Mutating a minibinder against ATP phosphoribosyltransferase

Target, ATP phosphoribosyltransferase from Acinetobacter baylyi: MMNDMRNDDPNFNVMGNFDHGLTLALSKGRILKETLPLLEAAGINLLEDPEKSRKLIFPTTHQKVRILILRASDVPTYVENGAADFGVAGKDVLMEHGAQHVYELLDLKIANCKLMTAGKVGMQHPKGRLKIATKYVNLTRQYYASLGEQVDVIKLYGSMELAPLVGLGDYIVDVVDTGNTLRANGLEPLEEIMKVSSRLIVNKASFKRKQALLDPILAQVEEAVNQR

Starting binder, 79 residues: SLFEIFKELAEKNPETAYGLLAYPISQEKDTEKAKEQFKEVFARVMELGLEEQAEDLVDAVLDEGIMTEEEVEEVRDQY

Structure prediction before any mutation:
């Protein structure tokens, strides 16, 4: 068993810098599930299931790496500000956030989906200014600006597929995997905005200061991605 | 009110519609009223085990500045 005495370090906390190691930010769900096999190649394994715990900070088999579980939307903020040294976030989240002070070092080629517009089946393109319901406000404005269209954006936090049905917008912008959820709610995908995969991001200062710790991990993760 | 309309819809469609309540809560100009609406809906969502919709509600009140991280954690501690 690797040395786990770092779990008992009084400086091992969610708010503090892990000065002699690395804090990796992850979100629950598909990102966590699909990232874990890649981390195994770098000797980083969880000792307990974060999906079954209320804890936020988890030690790993790698004595220099701990995992911090965050909301997906918070991962770029924590990496940008140095509360985590590196993290995994979807490209959609990264572009919507517009994170400064991070390097996007590796496409992990996991958690694949598409950011798409969608609307009610059979709906004609509205004649007036489009109203778009989405949590991706910045990406949506950028997309329609690139088409020369002015749109009104209604920010939502979830249940986007119901928005057109209750009169909150003409179209939505959301991530789509199979389209089954859209179809179940009487919607269909319309335009593809971008393909989405999860990216490994690193705090710029951490990359410079902790290179000896990061380089072998990054190389081993990259090798694992290339062998899939 | 839009909140009451969406709440009635959510009771009929709990698996999909409770997340829509984040919108009228986010639009409520009376911050104390918005906090009470959040607490009411969050309790219901937690009772039903709708974890994703619970996180959508949390995102709304944090992003809109309706509640602080500490206030949200205080509510979560009840569950």
């Amino acid at each position: 068993m690797m040395n786990d005495m770092r779990n008992d370090d009084p400086n091992f906390n969610v708010m503090g810098n892990f000065d002699h190691g690395l804090t990796l930010a992850l979100s629950k769900g598909r990102i966590l599930k699909e990232t874990l096999p890649l981390l195994e190649a770098a000797g980083i394994n969880l000792l307990e299931d974060p999906e079954k715990s209320r804890k936020l900070i988890f030690p790993t088999t790698h004595q220099k790496v701990r995992i911090l579980i965050l909301r997906a939307s918070d991962v770029p903020t924590y990496v940008e500000n140095g509360a985590a040294d590196f993290g995994v976030a979807g490209k959609d989240v990264l572009m919507e956030h517009g994170a400064q002070h991070v390097y996007e070092l590796l496409d992990l080629k996991i958690a694949n989906c598409k950011l798409m517009t969608a609307g009610k089946v059979g709906m004609q393109h509205p004649k007036g200014r489009l109203k778009i319901a989405t949590k991706y406000v910045n990406l949506t404005r950028q997309y329609y600006a690139s088409l020369g269209e002015q749109v009104d954006v209604i920010k939502l936090y979830g249940s986007m597929e119901l928005a057109p049905l209750v009169g909150l917008g003409d179209y939505i912008v959301d991530v789509v995997d199979t389209g089954n959820t859209l179809r179940a709610n009487g919607l269909e995908p319309l335009e593809e905005i971008m393909k989405v995969s999860s990216r490994l991001i690193v705090n710029k200062a951490s990359f410079k200061r902790k290179q000896a710790l990061l380089d072998p991990i990054l190389a081993q993760v990259e090798e694992a991605v290339n062998q899939r | 009110s839009l909140f009451e309309i969406f709440k009635e819809l959510a009771e009929k469609n709990p698996e999909t519609a409770y997340g829509l309540l984040a919108y009228p809560i986010s639009q409520e100009k009376d911050t104390e009223k918005a906090k009470e609406q959040f607490k009411e809906v969050f309790a219901r969502v937690m009772e039903l085990g709708l974890e994703e919709q619970a996180e959508d509600l949390v995102d709304a009140v944090l992003d809109e500045g309706i509640m602080t991280e500490e206030e949200v954690e205080e509510v979560r501690d009840q569950y």

The site centred on a target loop running from Leu156 to Ser159, whose Tyr157 lay against binder helices 2 and 4. Binder helices 1 and 2 covered a hydrophobic patch that included target Ile154, Leu162, Val166 and Leu168, while helix 4 reached target Arg71. Every structure and binding effect described here was computed, not measured.

1. The first candidate was p.Glu55Gln/p.Asp63Trp, in helix 4. Binder Glu55 had no stable partner, and Asp63 lay against target Tyr157. In this variant, predicted recognition of the target was poorer. Gln55 reached target Arg71 and Trp63 met Lys155 and Tyr157, but binder Thr16 lost its backbone hydrogen bond to target Ser159, and binder Glu64 its packing against Tyr157. Removing two acids near basic target residues may have been costly.

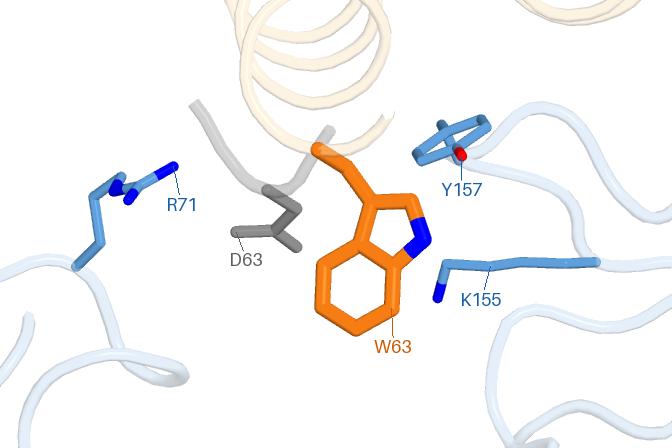
Binder p.Asp63Trp beside target Arg71, Lys155 and Tyr157, with the old side chain gray, the new one orange and target residues blue. In every panel, a dashed line is a polar contact in that particular model; some don't hold up in repeat predictions, and the text doesn't count them.

2. In p.Leu62Ile/p.Glu64Leu, binder Leu62 had grazed target Arg71, while Glu64 had both packed against and hydrogen-bonded to target Tyr157. When introduced, the pair impaired modelled binding. Ile62 stayed marginal, and binder Leu20 left target Val166. Leu64 kept the packing but its side chain could not accept a hydrogen bond, a plausible source of the loss.

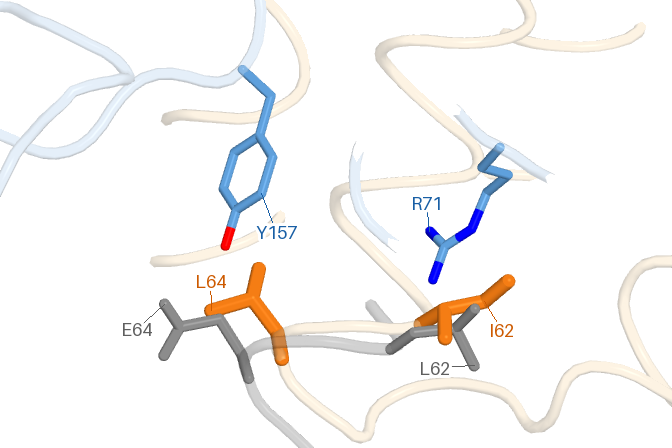
Binder p.Leu62Ile/p.Glu64Leu with target Arg71 and Tyr157.

3. The mutations p.Phe6Gln/p.Asp59Tyr replaced a helix 1 ring resting on target Val166 and Leu168 and a helix 4 acid paired with target Arg71. Their computed effect on binding was strongly unfavorable. No reliable pose emerged, perhaps because a hydrophobic contact and a salt bridge were given up together.

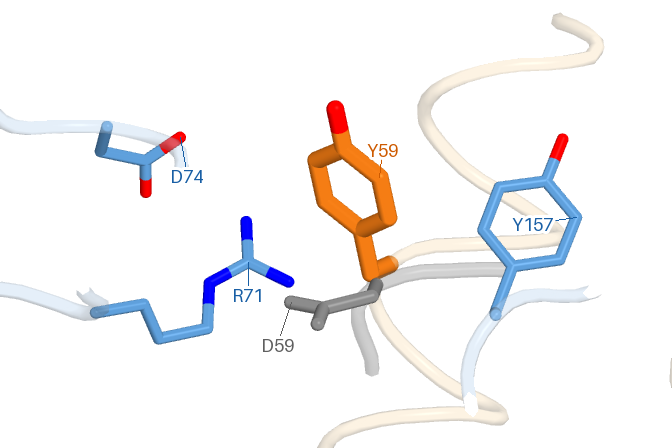
Binder p.Asp59Tyr with target Arg71, Asp74 and Tyr157.

4. Before p.Gly19Ala/p.Asp56Glu, binder Gly19 in helix 2 skimmed target Gly158 and Ser159, and Asp56 in helix 4 sat against target Tyr157 and Gly158. Once both were made, the predicted interaction was undermined. Ala19 met Gly158 and Glu56 kept the old partners; binder Leu62 gained target Arg71, while Leu20 lost target Val166. The loop may have left little room for longer side chains.

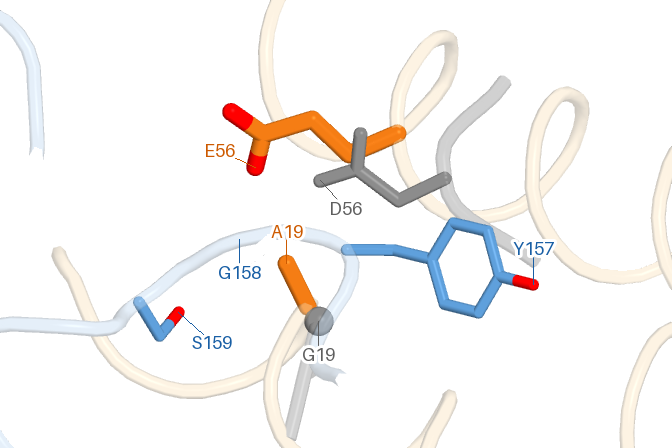
Binder p.Gly19Ala/p.Asp56Glu with target Tyr157, Gly158 and Ser159.

5. Candidate p.Ala60Tyr/p.Asp63Met changed two helix 4 residues that both leaned on target Tyr157. The complex was expected to form far less readily. The binder could not be placed with confidence; a tyrosine in an alanine's space may have crowded the target ring.

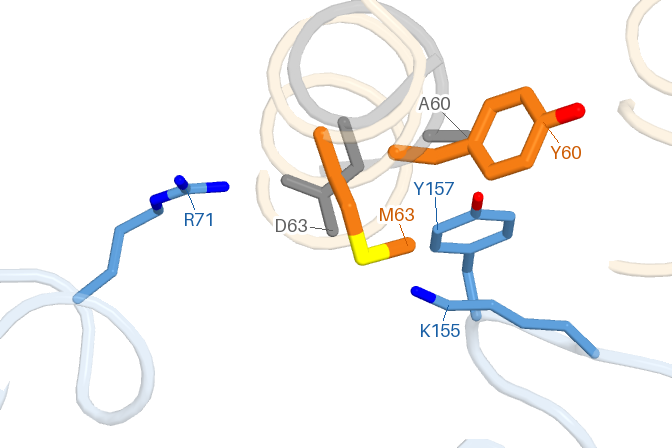
Binder p.Ala60Tyr/p.Asp63Met laid onto the earlier design's pose, with target Arg71, Lys155 and Tyr157.

6. For p.Tyr23Leu/p.Asp63Glu, binder Tyr23 in helix 2 had spanned target Ile154, Leu156 and Leu168, and Asp63 had touched target Tyr157. Modelled recognition was poorer. Glu63 kept Tyr157 and added a salt bridge to target Lys155, but Leu23 no longer reached Ile154. The thinner hydrophobic cover possibly outweighed the new charge pair.

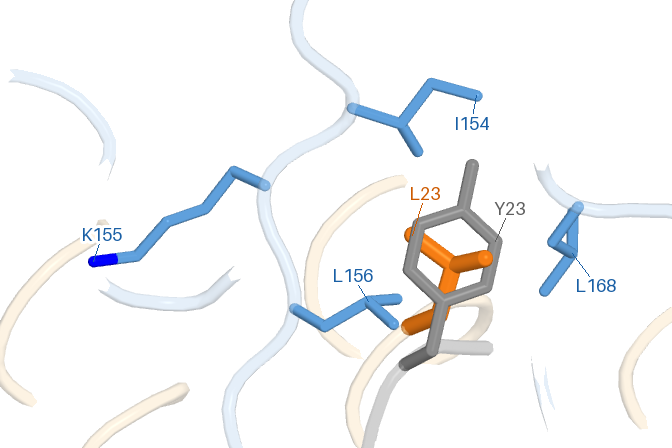
Binder p.Tyr23Leu with target Ile154, Lys155, Leu156 and Leu168.

7. With p.Gly19Arg/p.Glu64Gln, the binder exchanged the glycine beside target Gly158 and Ser159 and the acid hydrogen-bonded to target Tyr157. The pair severely impaired predicted binding. There was no dependable structure to inspect, though arginine seemed hard to accommodate so near the loop.

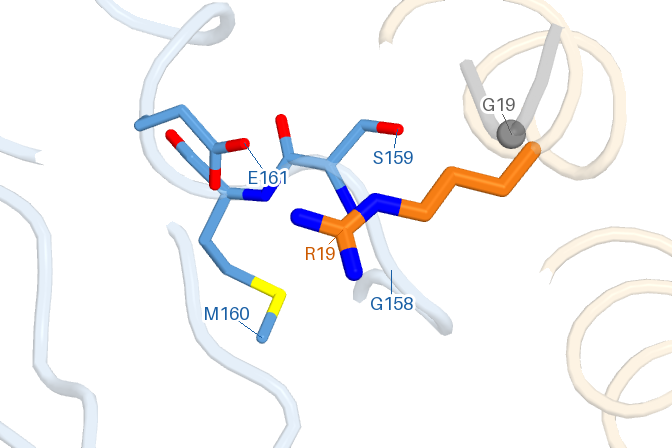
Binder p.Gly19Arg laid onto the earlier design's pose, with target Gly158, Ser159, Met160 and Glu161.

8. In p.Leu9Phe/p.Glu69Tyr, binder Leu9 in helix 1 had only brushed target Val166, and Glu69 in helix 5 had no lasting contact. The computed effect on binding was favorable, and this candidate replaced the starting design as the running best. Phe9 settled on Val166 and Tyr69 on target Leu56. Binder Leu62 engaged target Arg71 and binder Arg76 gained a backbone hydrogen bond with target Arg54, although Thr16 lost its bond to target Ser159 and Leu20 left target Leu162. Either ring, or both, may have filled space at the interface margins.

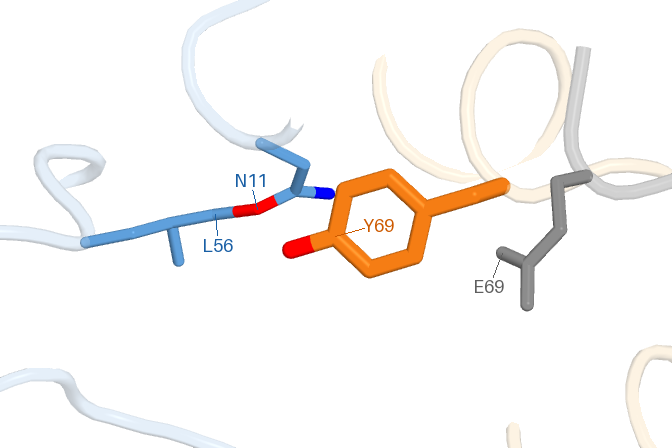
Binder p.Glu69Tyr with target Asn11 and Leu56.

9. On that background, p.Ala60Ile/p.Glu64Asp altered two binder neighbours of target Tyr157, including its hydrogen-bond partner. The predicted interaction was badly undermined, and no trustworthy pose was found. Branched isoleucine may have been too bulky, or aspartate too short to reach the tyrosine.

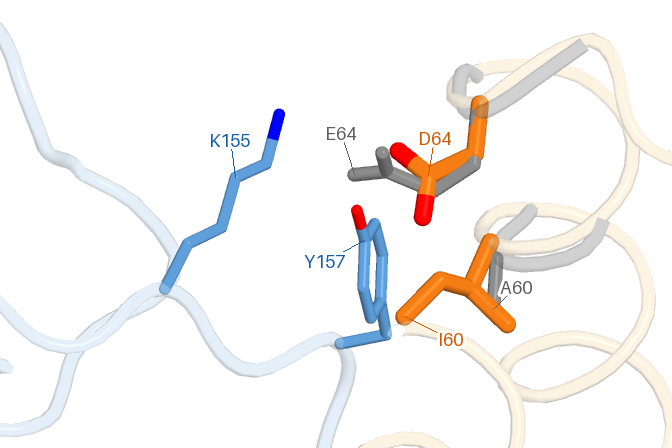
Binder p.Ala60Ile/p.Glu64Asp laid onto the earlier design's pose, with target Lys155 and Tyr157.

10. Candidate p.Ala60Gln/p.Leu62Lys replaced binder residues lying against target Tyr157 and Arg71, respectively. Its complex was expected to form less readily. Gln60 still touched Tyr157, but Lys62 found no partner and the pose moved. Binder Thr16 and Leu20 gained contacts, whereas Ser26 left Tyr157, Glu64 lost its hydrogen bond, and Asp63 lost a salt bridge it had formed with Arg71. Crowding at position 60 or repulsion between lysine and Arg71 could explain the shift.

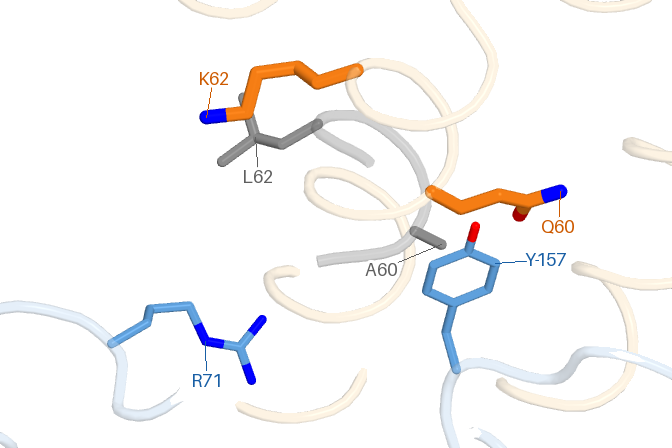
Binder p.Ala60Gln/p.Leu62Lys with target Arg71 and Tyr157.

11. Next came p.Phe6Leu/p.Ala22Gly/p.Glu73Asp/p.Arg76Tyr. Binder Phe6 had covered target Val166 and Leu168, and Ala22 had grazed target Tyr157; in helix 5, Glu73 was unengaged and Arg76 shared a backbone hydrogen bond with target Arg54. Predicted recognition was better, and all four entered the running best. Leu6 kept both partners, Gly22 stayed peripheral, and Asp73 formed a salt bridge with Arg54, which Tyr76 only brushed. Binder Thr16 and Gly19 gained backbone hydrogen bonds to target Ser159. These polar links probably helped, but no mutation was isolated.

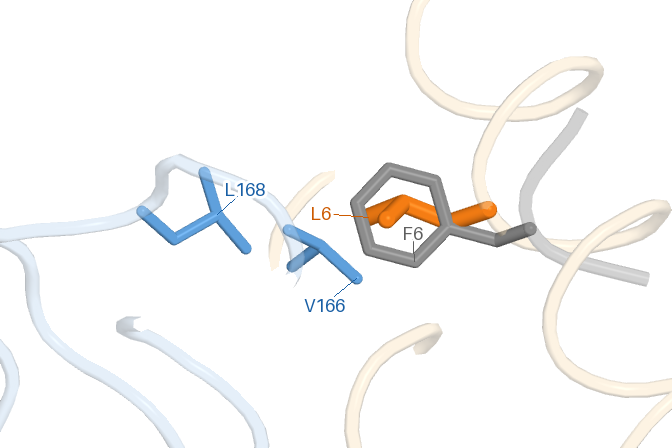
Binder p.Phe6Leu with target Val166 and Leu168.

12. In p.Leu2Ala/p.Asp56Glu/p.Leu62Met/p.Asp63Ala, binder Leu2 had scarcely reached target Leu168, and Asp56 had bordered target Tyr157 and Gly158. Binder Leu62 had rested on target Arg71, while Asp63 had paired with that arginine and touched Tyr157. The set greatly impaired modelled binding and left the pose uncertain. Loss of the Asp63 salt bridge was one possible cause among several.

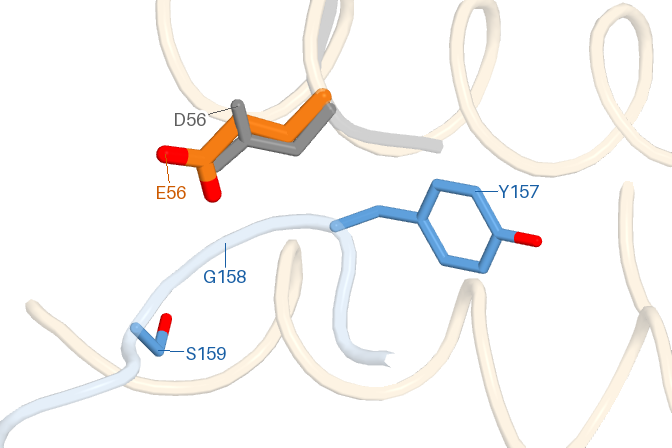
Binder p.Asp56Glu laid onto the earlier design's pose, with target Tyr157, Gly158 and Ser159.

13. The pair p.Tyr23Phe/p.Ser26Ala removed two hydroxyls from helix 2, where Tyr23 covered target Ile154, Leu156 and Leu168 and Ser26 met target Tyr157. The predicted effect on binding was favorable, and both were carried forward. Each kept its partners, and binder Tyr76 closed onto target Arg54. A less polar face may have been easier to bury.

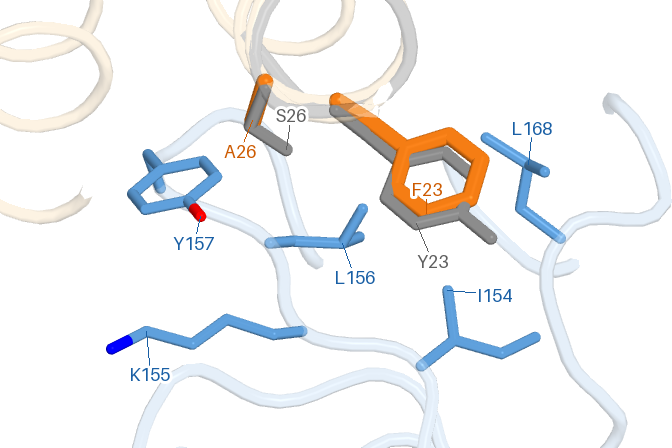
Binder p.Tyr23Phe/p.Ser26Ala with target Ile154, Lys155, Leu156, Tyr157 and Leu168.

14. Candidate p.Phe23Tyr/p.Tyr79Asn restored the hydroxyl to the ring over the hydrophobic patch and changed the binder's unengaged last residue. The computed interaction was preserved about as in the running best, which was retained. Tyr23 held the same partners, Asn79 stayed free, and binder Leu20 gained target Ala163. The hydroxyl appeared to matter little.

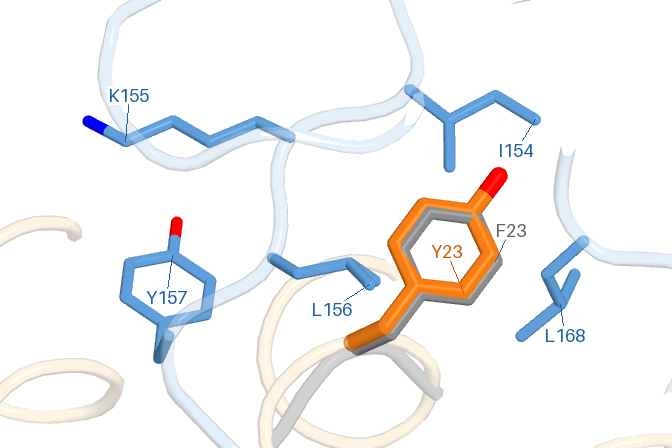
Binder p.Phe23Tyr with target Ile154, Lys155, Leu156, Tyr157 and Leu168.

15. Before p.Phe9Val/p.Thr16Ser/p.Phe23Ile/p.Asp73Ser, binder Phe9 lay on target Val166, Thr16 bonded to target Ser159, Phe23 spanned target Ile154, Leu156 and Leu168, and Asp73 paired with target Arg54. The complex was expected to form far less readily. Ser16 kept the backbone bond, but Val9 hardly reached Val166, Ile23 retained only Leu156, and Ser73 traded the salt bridge for contact with target Arg6. Binder Leu6 slid from Val166 to Leu168, and Tyr76 left Arg54. Smaller side chains probably loosened both regions.

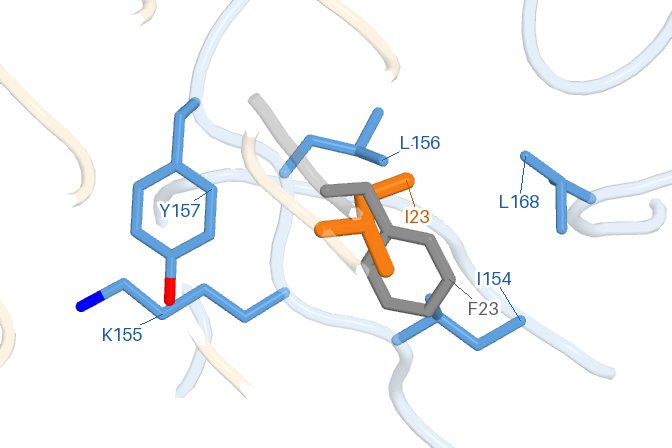
Binder p.Phe23Ile with target Ile154, Lys155, Leu156, Tyr157 and Leu168.

16. In p.Phe23Tyr/p.Leu50Asn, the binder ring on target Ile154, Leu156 and Leu168 changed alongside a loop residue with no regular target contact. Predicted recognition was essentially intact, and the running best stood. Tyr23 kept those partners and Asn50 gained none, again suggesting that either ring served.

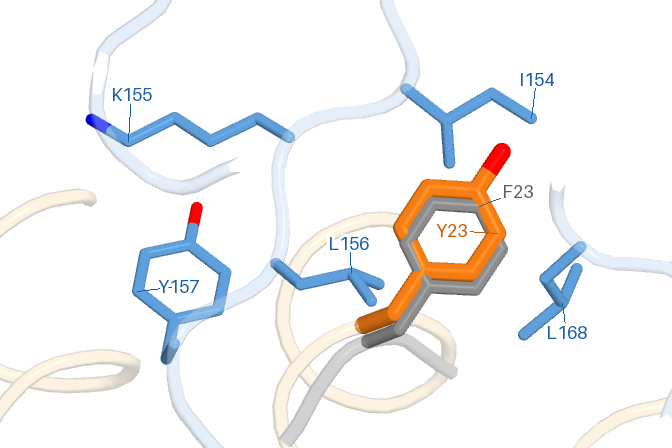
Binder p.Phe23Tyr beside target Ile154, Lys155, Leu156, Tyr157 and Leu168.

The overall best was candidate 13, which also carried the mutations of candidates 8 and 11. It had a confidently modelled interface and was predicted to bind far better than the starting design.

Final binder: SLFEILKEFAEKNPETAYGLLGFPIAQEKDTEKAKEQFKEVFARVMELGLEEQAEDLVDAVLDEGIMTYEEVDEVYDQY

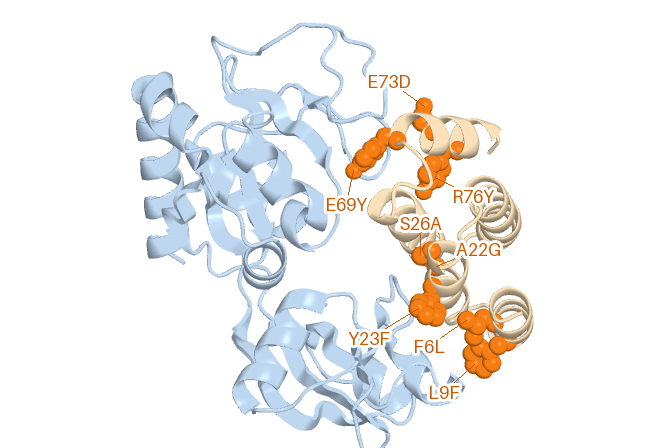
The whole final complex, with the target pale blue, the binder pale orange and side chains that differ from the start as orange spheres.

The predictions favored a close fit around target Tyr157: small binder Ala26 and Ala60, Asp56 alongside, and Glu64 as hydrogen-bond partner, with Thr16 and Gly19 making backbone bonds to target Ser159. Over the hydrophobic patch they favored nonpolar binder Leu6, Phe9 and Leu20, plus phenylalanine or tyrosine at position 23. The target's basic residues were matched by binder acids: Asp59 and Asp63 for Arg71, Asp63 also for Lys155, and Asp73 and Asp77 for Arg54. Binder Leu62 and Tyr76 lay against Arg71 and Arg54, respectively, and Tyr69 ended up hydrogen-bonded to target Arg71 and Asp74.

The predictions disfavored candidates that enlarged binder positions 19, 56 or 60, replaced Asp59, Asp63 or Glu64, or put an aliphatic residue at position 23. Because mutations always came in groups, each single-position preference remained an inference.